The target is a VapC ribonuclease from Actinomycetes, or possibly one domain of it. The site, a surface of helices with neighbouring loops and strands, is approached here by a nanobody.

Target sequence: MPGSLIYLDSSVALRTLLDVPERERLRAWIDRTPHVLSSRLLRTEVIRVLRREGRSPAEAAPLLDRVGLLEIGQETFTVAESIERHVRTLGALHLASALLIGEPVTVATHDTAMAEVARHLGLAVIDPVVGDT

Starting nanobody: EVQLVESGGGVVQPGGSLRLSCAASGFTISTFAMSWVRQAPGKGPEWVSAIIARIDKTYYADSVKGRFTISRDNSKNTLYLQMNSLRPEDTALYYCAKDLVLINGKWLGISSQGTLVTVSS

Predicted complex (target, then binder):
Amino acid sequence: MPGSLIYLDSSVALRTLLDVPERERLRAWIDRTPHVLSSRLLRTEVIRVLRREGRSPAEAAPLLDRVGLLEIGQETFTVAESIERHVRTLGALHLASALLIGEPVTVATHDTAMAEVARHLGLAVIDPVVGDT
Amino acid sequence: EVQLVESGGGVVQPGGSLRLSCAASGFTISTFAMSWVRQAPGKGPEWVSAIIARIDKTYYADSVKGRFTISRDNSKNTLYLQMNSLRPEDTALYYCAKDLVLINGKWLGISSQGTLVTVSS
Repeated sequence: MPGSLIYLDSSVALRTLLDVPERERLRAWIDRTPHVLSSRLLRTEVIRVLRREGRSPAEAAPLLDRVGLLEIGQETFTVAESIERHVRTLGALHLASALLIGEPVTVATHDTAMAEVARHLGLAVIDPVVGDT
Repeated sequence: EVQLVESGGGVVQPGGSLRLSCAASGFTISTFAMSWVRQAPGKGPEWVSAIIARIDKTYYADSVKGRFTISRDNSKNTLYLQMNSLRPEDTALYYCAKDLVLINGKWLGISSQGTLVTVSS
């Protein structure tokens, strides 16, 4: 059986790129985590933040080269639309993507709203930003 | 070896019913998510339904909602699609699918080969 699959959202991913105290620790955590997944949305989210910060989109490559990006399909939108608890649209799409993975997965997020909804949906959750790794 | 084998297709009149089966081997369908997908002649794949076993939830495309029911029998490791009130536009090759399975160090999707459903007068 494979090790734990980690589904990563932008709240953690961005902290591996931006100038924050936890950056190097989070980079090391990703480096030692064998199976890190996210949605194709993550690439867009990261690149848009880098542009807003006046930084080159190329800076995302070290992160994005380590993350398996799942495609978005009609099923992703259908599942996301059915989530009854309040969460922002991009969060709903991330959670739908995690739910549709055919293997057990743990959601890694620093967004407390996403974490609460993920747990309600029966997904395991960790917050690597606060050292929960 | 991970495999999905479907059966149950055939020819049926409009308004009729069919039940498709998808037998899984090499993994346990009770752990996470499984889907039904269809492809009409000359068209791209269309997602039909999913079951997310971990949360005991089922989902349907708008085009089949209320007519089709996805279900499973964990003791037989088998996924089902009950199709009622069939219409000519339901004519397609139907197959079951599983997203992302770790095979030989790679993450792969797998699907069955498909069973033809023809709805015609």

Numbering is sequential along each chain and follows no antibody scheme. The site includes target T78, V79, S82, L99 and L100 in helices, bordered by the acidic E75 and by a loop carrying G102 and E103. Every structure and every verdict on binding below is computed, not measured. Each candidate carries substitutions in the nanobody and is compared with the incumbent, the best design so far, from which it is made.

The first candidate carries I52→M, replacing an isoleucine that rests against target V79, L99 and L100. It is predicted to bind more weakly. No reliable pose emerges, so the reason can only be inferred: a long, flexible methionine may fit this hydrophobic patch less well than a compact, branched isoleucine.

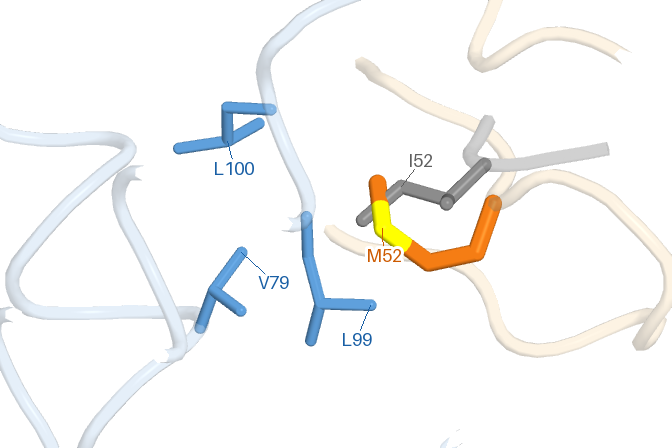
I52→M, with the old side chain in gray, the new one in orange, and target V79, L99 and L100 in blue. In every panel, a dashed line is a polar contact in that particular model; the text follows the consensus of the predictions, so the two can differ.

The next candidate combines L100→R and W107→Y. Binder L100 grazes target G102 and E103, while W107 has no consistent partner. Predicted binding is essentially unchanged, and neither substitution is kept. The arginine forms a salt bridge with target E75 and the tyrosine remains unengaged. The cost of stripping water from the charges may offset the gain from pairing them.

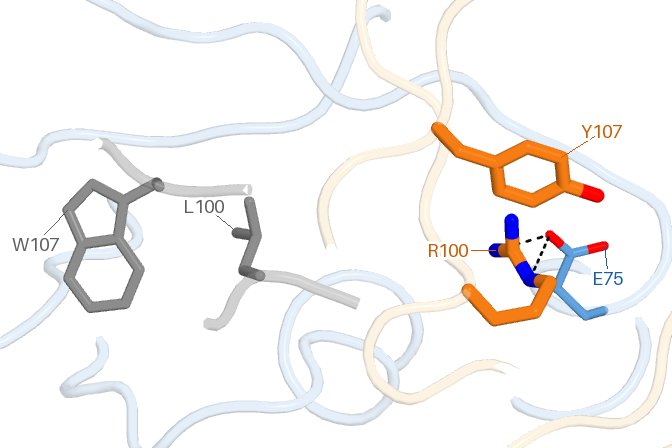
L100→R and W107→Y with target E75, the old binder laid onto the new pose.

I55→F alters a residue lying against target L99 and L121. The candidate is predicted to bind more weakly than the incumbent and cannot be placed with confidence. Phenylalanine preserves hydrophobicity, but its rigid ring may be too bulky beside these leucines.

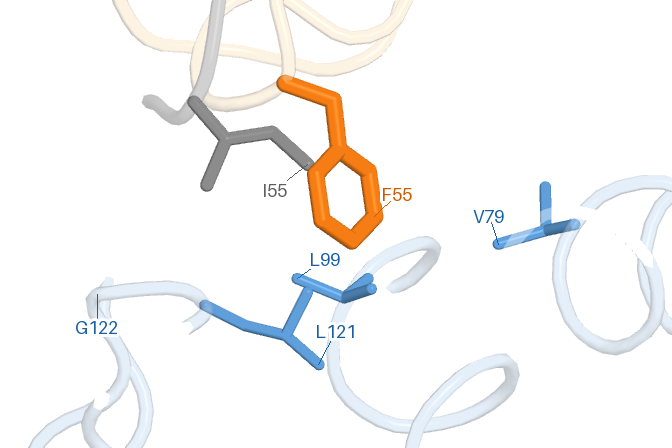
I55→F beside target V79, L99, L121 and G122.

I52→V shortens the side chain that meets target V79, L99 and L100. This nanobody is predicted to bind more weakly, and its pose is uncertain. Valine keeps the branching of isoleucine with one carbon fewer, which suggests that the patch needs the full reach of the original residue.

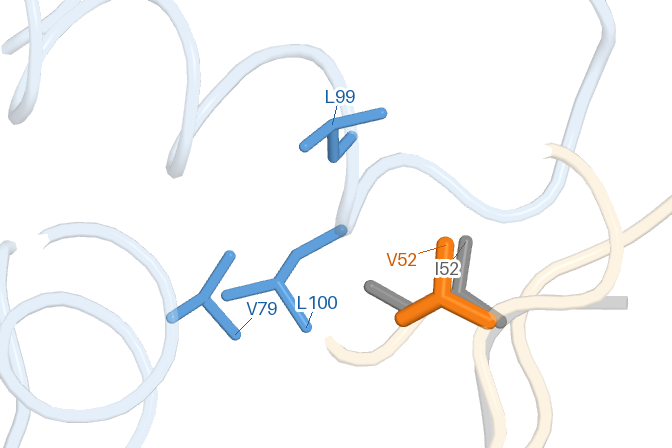
I52→V with target V79, L99 and L100.

Y59→F and D99→T arrive together. Binder Y59 lies on target T78, V79 and S82, while D99 makes a backbone-to-backbone hydrogen bond with target G102 and holds its negative charge near target E75. The candidate is predicted to bind more tightly and becomes the incumbent, so both substitutions carry forward.

F59 retains the partners of the tyrosine, and T99 both leans on target L100 and hydrogen-bonds to its backbone. Elsewhere, binder R54 gains contact with target L123, and binder W107 with target L70. Relief of repulsion between the carboxylates is a plausible cause, although neither substitution is tested alone and the credit cannot be assigned.

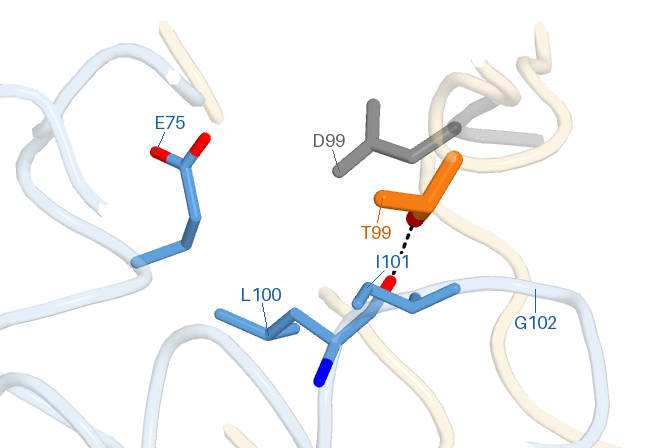
D99→T with target E75, L100, I101 and G102.

F59→L removes the aromatic ring that covers target T78, V79 and S82. The result is predicted to bind much more weakly than the new incumbent. Leucine reaches target T78 and V79 but not S82; binder I52 also loses target L99, and W107 loses target L70. A broad ring probably spans this helix better and helps to seat the rest of the nanobody.

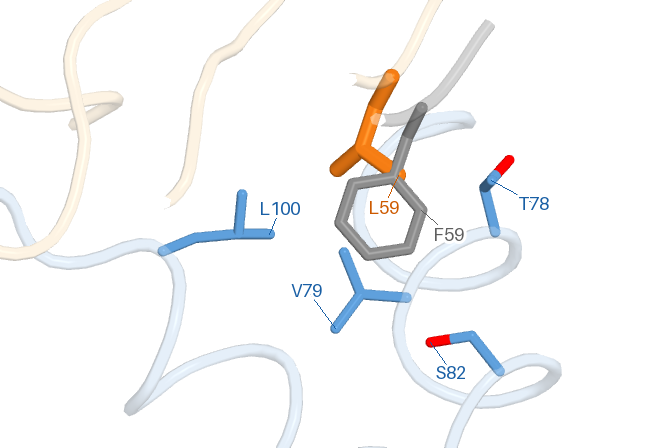
F59→L with target T78, V79, S82 and L100.

F59→R puts a positive charge in place of the same ring over target T78, V79 and S82. This candidate is predicted to bind far more weakly, with no dependable model of the complex. These target residues offer no opposite charge, and a flexible arginine is likely a poor replacement for a flat, nonpolar face.

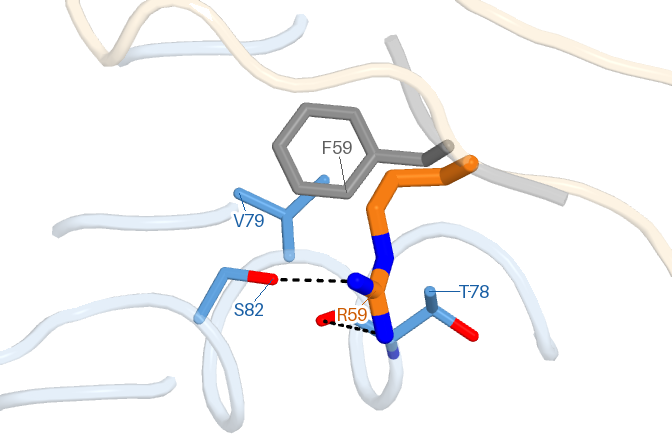
F59→R beside target T78, V79 and S82.

Another candidate pairs I55→Y with I103→P. In the incumbent, I55 contacts target L99 and I103 only brushes target M1. The pair is predicted to bind much more weakly, and its contacts cannot be established. An oversized ring at position 55 would agree with the phenylalanine result, but proline could also distort its own loop.

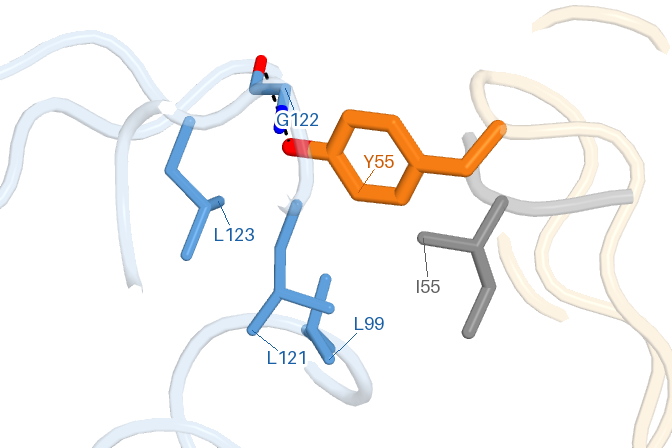
I55→Y with target L99, L121, G122 and L123.

L100→D introduces an acid where the binder's leucine lightly touches target I101 and G102. The nanobody is predicted to bind more weakly. The aspartate makes only glancing contact with target L70, although binder V101 gains target L37. A negative charge may be unwelcome near target E75, which arginine could reach from this position.

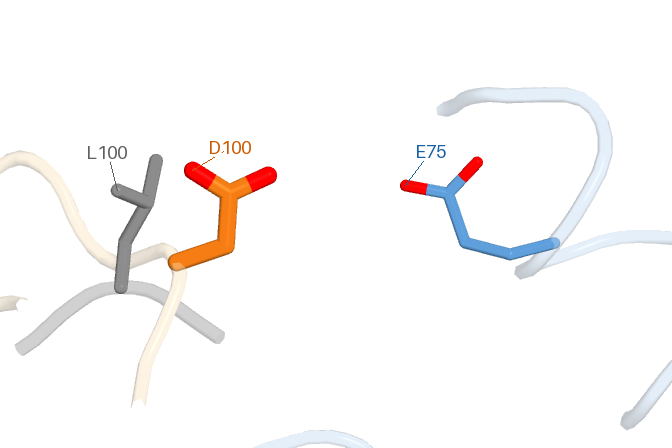
Binder L100→D with target E75.

W107→P replaces a tryptophan resting on target L70. The prediction shows no appreciable change, and the incumbent stays. Proline finds no lasting contact, and binder A33 loses target L100. Meanwhile, binder R54 settles against target G122, and binder D62 and L102 gain backbone hydrogen bonds with target Q74 and E71, respectively. These changes may cancel, or the tryptophan may simply contribute little.

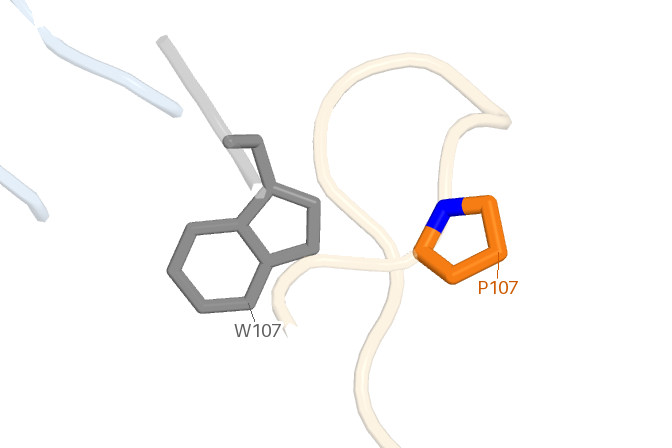
W107→P, with the old binder laid onto the new pose and no target residue close enough to be drawn.

I52→R brings a charged side chain to the position facing target V79, L99 and L100. The candidate is predicted to bind far more weakly and has no credible pose. Burying a long, charged group among valine and leucine side chains would probably be costly in both fit and solvation.

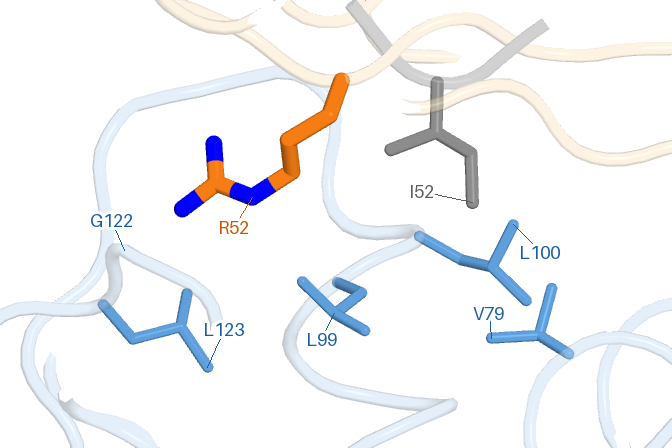
I52→R with target V79, L99, L100, G122 and L123.

R54→W is tested alongside W107→I. Binder R54 hydrogen-bonds to the backbone of target G122 and lies against L123, while W107 meets target L70. Together they give a design that is predicted to bind more weakly.

The nanobody shifts, with W54 contacting target L99 and G122 and bonding to the backbone of L121, and I107 left without a regular partner. Binder T99 gains a hydrogen bond to the backbone of target I101, and binder L102 engages target E71. However, binder A33 and I52 lose target L100, and I55 loses target L99. The new contacts apparently fail to repay this disturbance of the hydrophobic centre, though the cause is not isolated.

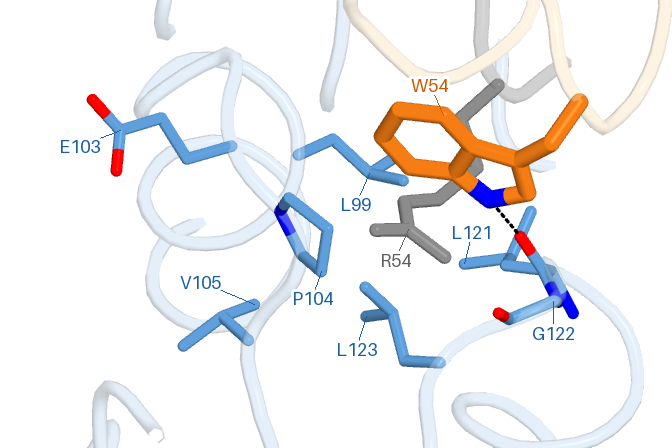
R54→W with target L99, E103, P104, V105, L121, G122 and L123.

I52→L exchanges the residue against target V79, L99 and L100 for its isomer. The design is predicted to bind much more weakly, and its placement is unresolved. Since size and hydrophobicity hardly differ, the position of the branch seems to matter. Read with methionine, valine and arginine, this points to a need for the particular shape of isoleucine.

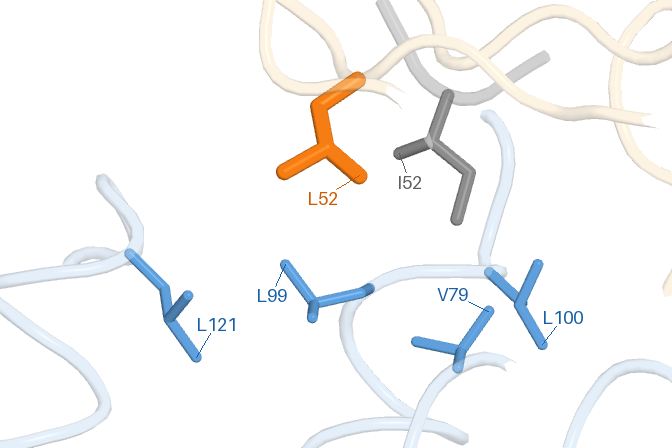
I52→L with target V79, L99, L100 and L121.

I52→L then appears with W107→L, changing both the contact with target V79, L99 and L100 and that with target L70. This combination is also predicted to bind far more weakly, again without a trustworthy pose. Because I52→L alone produces a large loss, little can be learned about leucine at position 107.

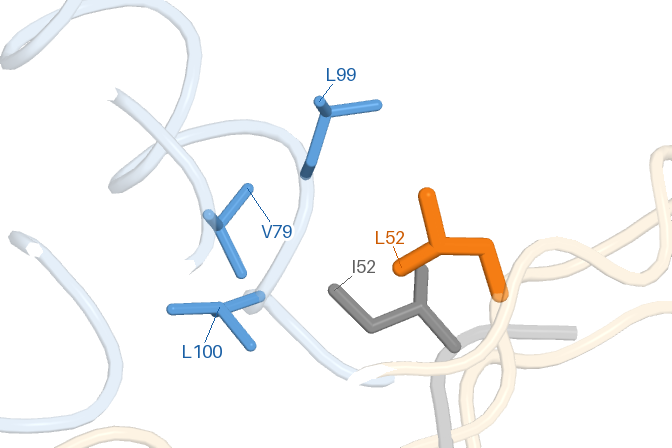
I52→L in the paired candidate, with target V79, L99 and L100.

The next substitutions are K57→L and V101→R. Binder K57 skims target E84, and V101 sits against target E103. The candidate is predicted to bind much more weakly. In a shifted pose, L57 has no persistent contact, and R101 only grazes target L70, E71, E75, T76, L100 and I101. Binder A33, R54 and W107 lose their packing against target L100, L123 and L70, respectively. Close contacts seem to be traded for diffuse ones, and either substitution could be responsible.

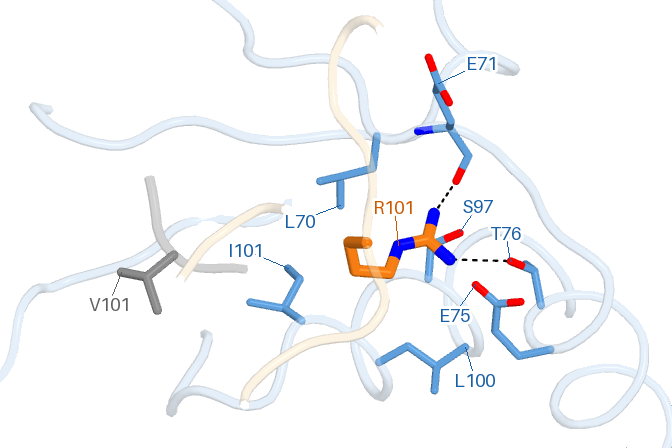
V101→R with target L70, E71, E75, T76, S97, L100 and I101, the old binder laid onto the new pose.

F59→I and L102→V change the ring over target T78, V79 and S82 and a leucine touching target L37 and G68. Relative to the incumbent, this design is predicted to bind more weakly. I59 meets target E75 and T78 but leaves V79 and S82, while V102 makes only marginal contact with target L69, L70 and E71. Binder T99 loses its hydrogen bond to target L100, and W107 parts from target L70. Reduced coverage of the helix would fit the F59→L result, although the smaller valine may also contribute.

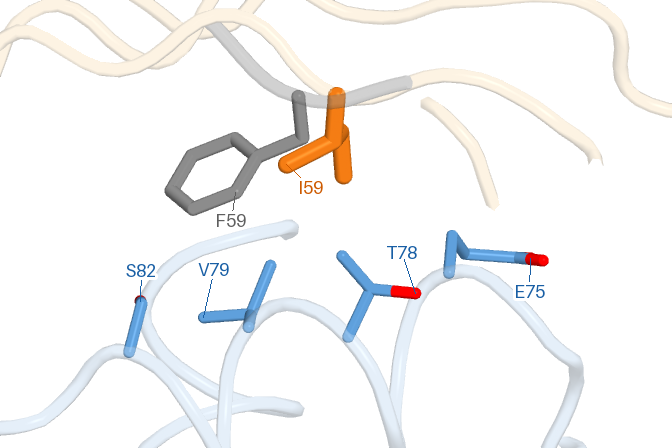
F59→I with target E75, T78, V79 and S82.

F32→S puts a small polar residue in place of a ring that lies against target G102, E103 and P104. The candidate is predicted to bind much more tightly and becomes the incumbent. Serine itself only brushes target G102 and E103. However, binder K98 gains a hydrogen bond to the backbone of target I101 and closer contact with E103, and binder L100 reaches target L37, while W107 leaves target L70. The ring may have crowded the target loop, so that removing it lets other residues settle. A side chain in contact with the target is therefore not necessarily helping.

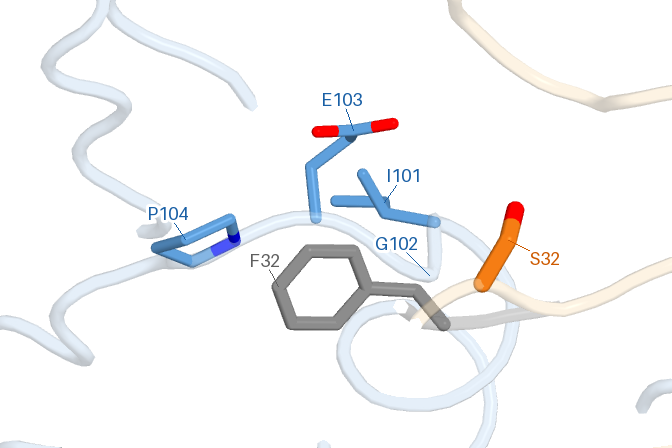
F32→S with target I101, G102, E103 and P104.

On this background, R54→K is combined with K57→I. Binder R54 bonds to the backbone of target G122 and rests on L123, while K57 lightly touches target S82 and E84. The pair is predicted to bind far more weakly and is not retained. No reliable pose is available to explain the loss. Lysine keeps the charge of arginine but lacks its flat guanidinium group, which may matter here, though K57→I could equally be at fault.

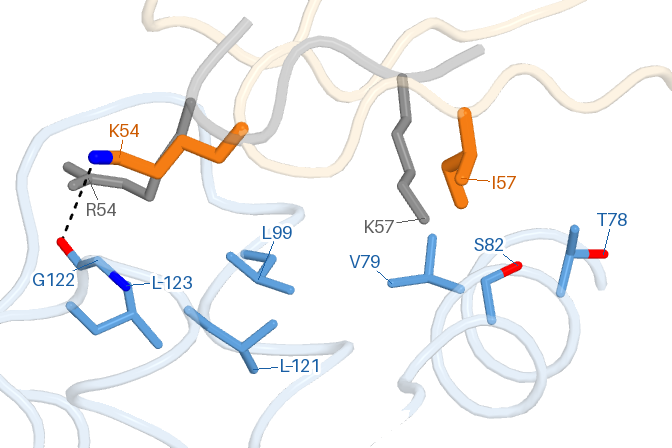
R54→K and K57→I with target T78, V79, S82, L99, L121, G122 and L123.

The best design overall carries F32→S, Y59→F and D99→T. It is predicted to bind much more tightly than the starting nanobody, and its interface is modelled with confidence.

Final nanobody: EVQLVESGGGVVQPGGSLRLSCAASGFTISTSAMSWVRQAPGKGPEWVSAIIARIDKTFYADSVKGRFTISRDNSKNTLYLQMNSLRPEDTALYYCAKTLVLINGKWLGISSQGTLVTVSS

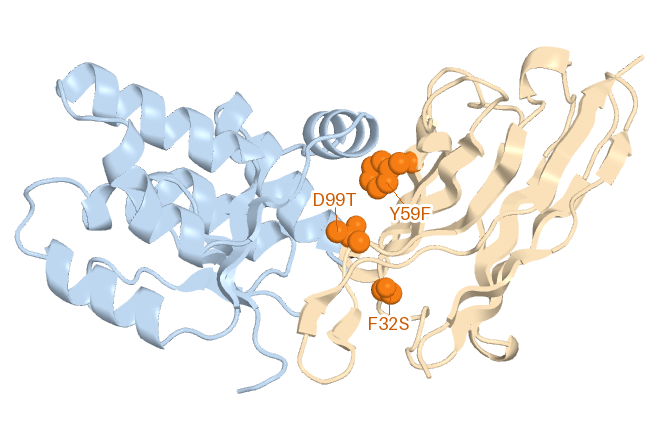
The whole final complex, with the target in pale blue, the binder in pale orange and the side chains that differ from the start as orange spheres.

The predictions favor a binder that closely fits the hydrophobic patch of target V79, L99 and L100. Binder position 52 prefers isoleucine to every alternative tried, position 55 prefers isoleucine to an aromatic ring, and position 59 does best with a ring spanning target T78, V79 and S82. Binder A33 and W47 complete this surface but are untested. Around it, the favored design has a small serine at 32, lysine at 98 in a salt bridge with target E103, and threonine at 99 and arginine at 54 bonding to the target backbone, although the evidence for the last two comes from paired substitutions. Binder W107, which ends against target L5, H35 and E103, appears replaceable in the earlier backgrounds.

The predictions argue against acidic residues near target E75, a bulky ring against the target loop at G102 and E103, arginine at binder positions 52 and 59, and substitutions that gain peripheral contacts at the expense of the central hydrophobic packing.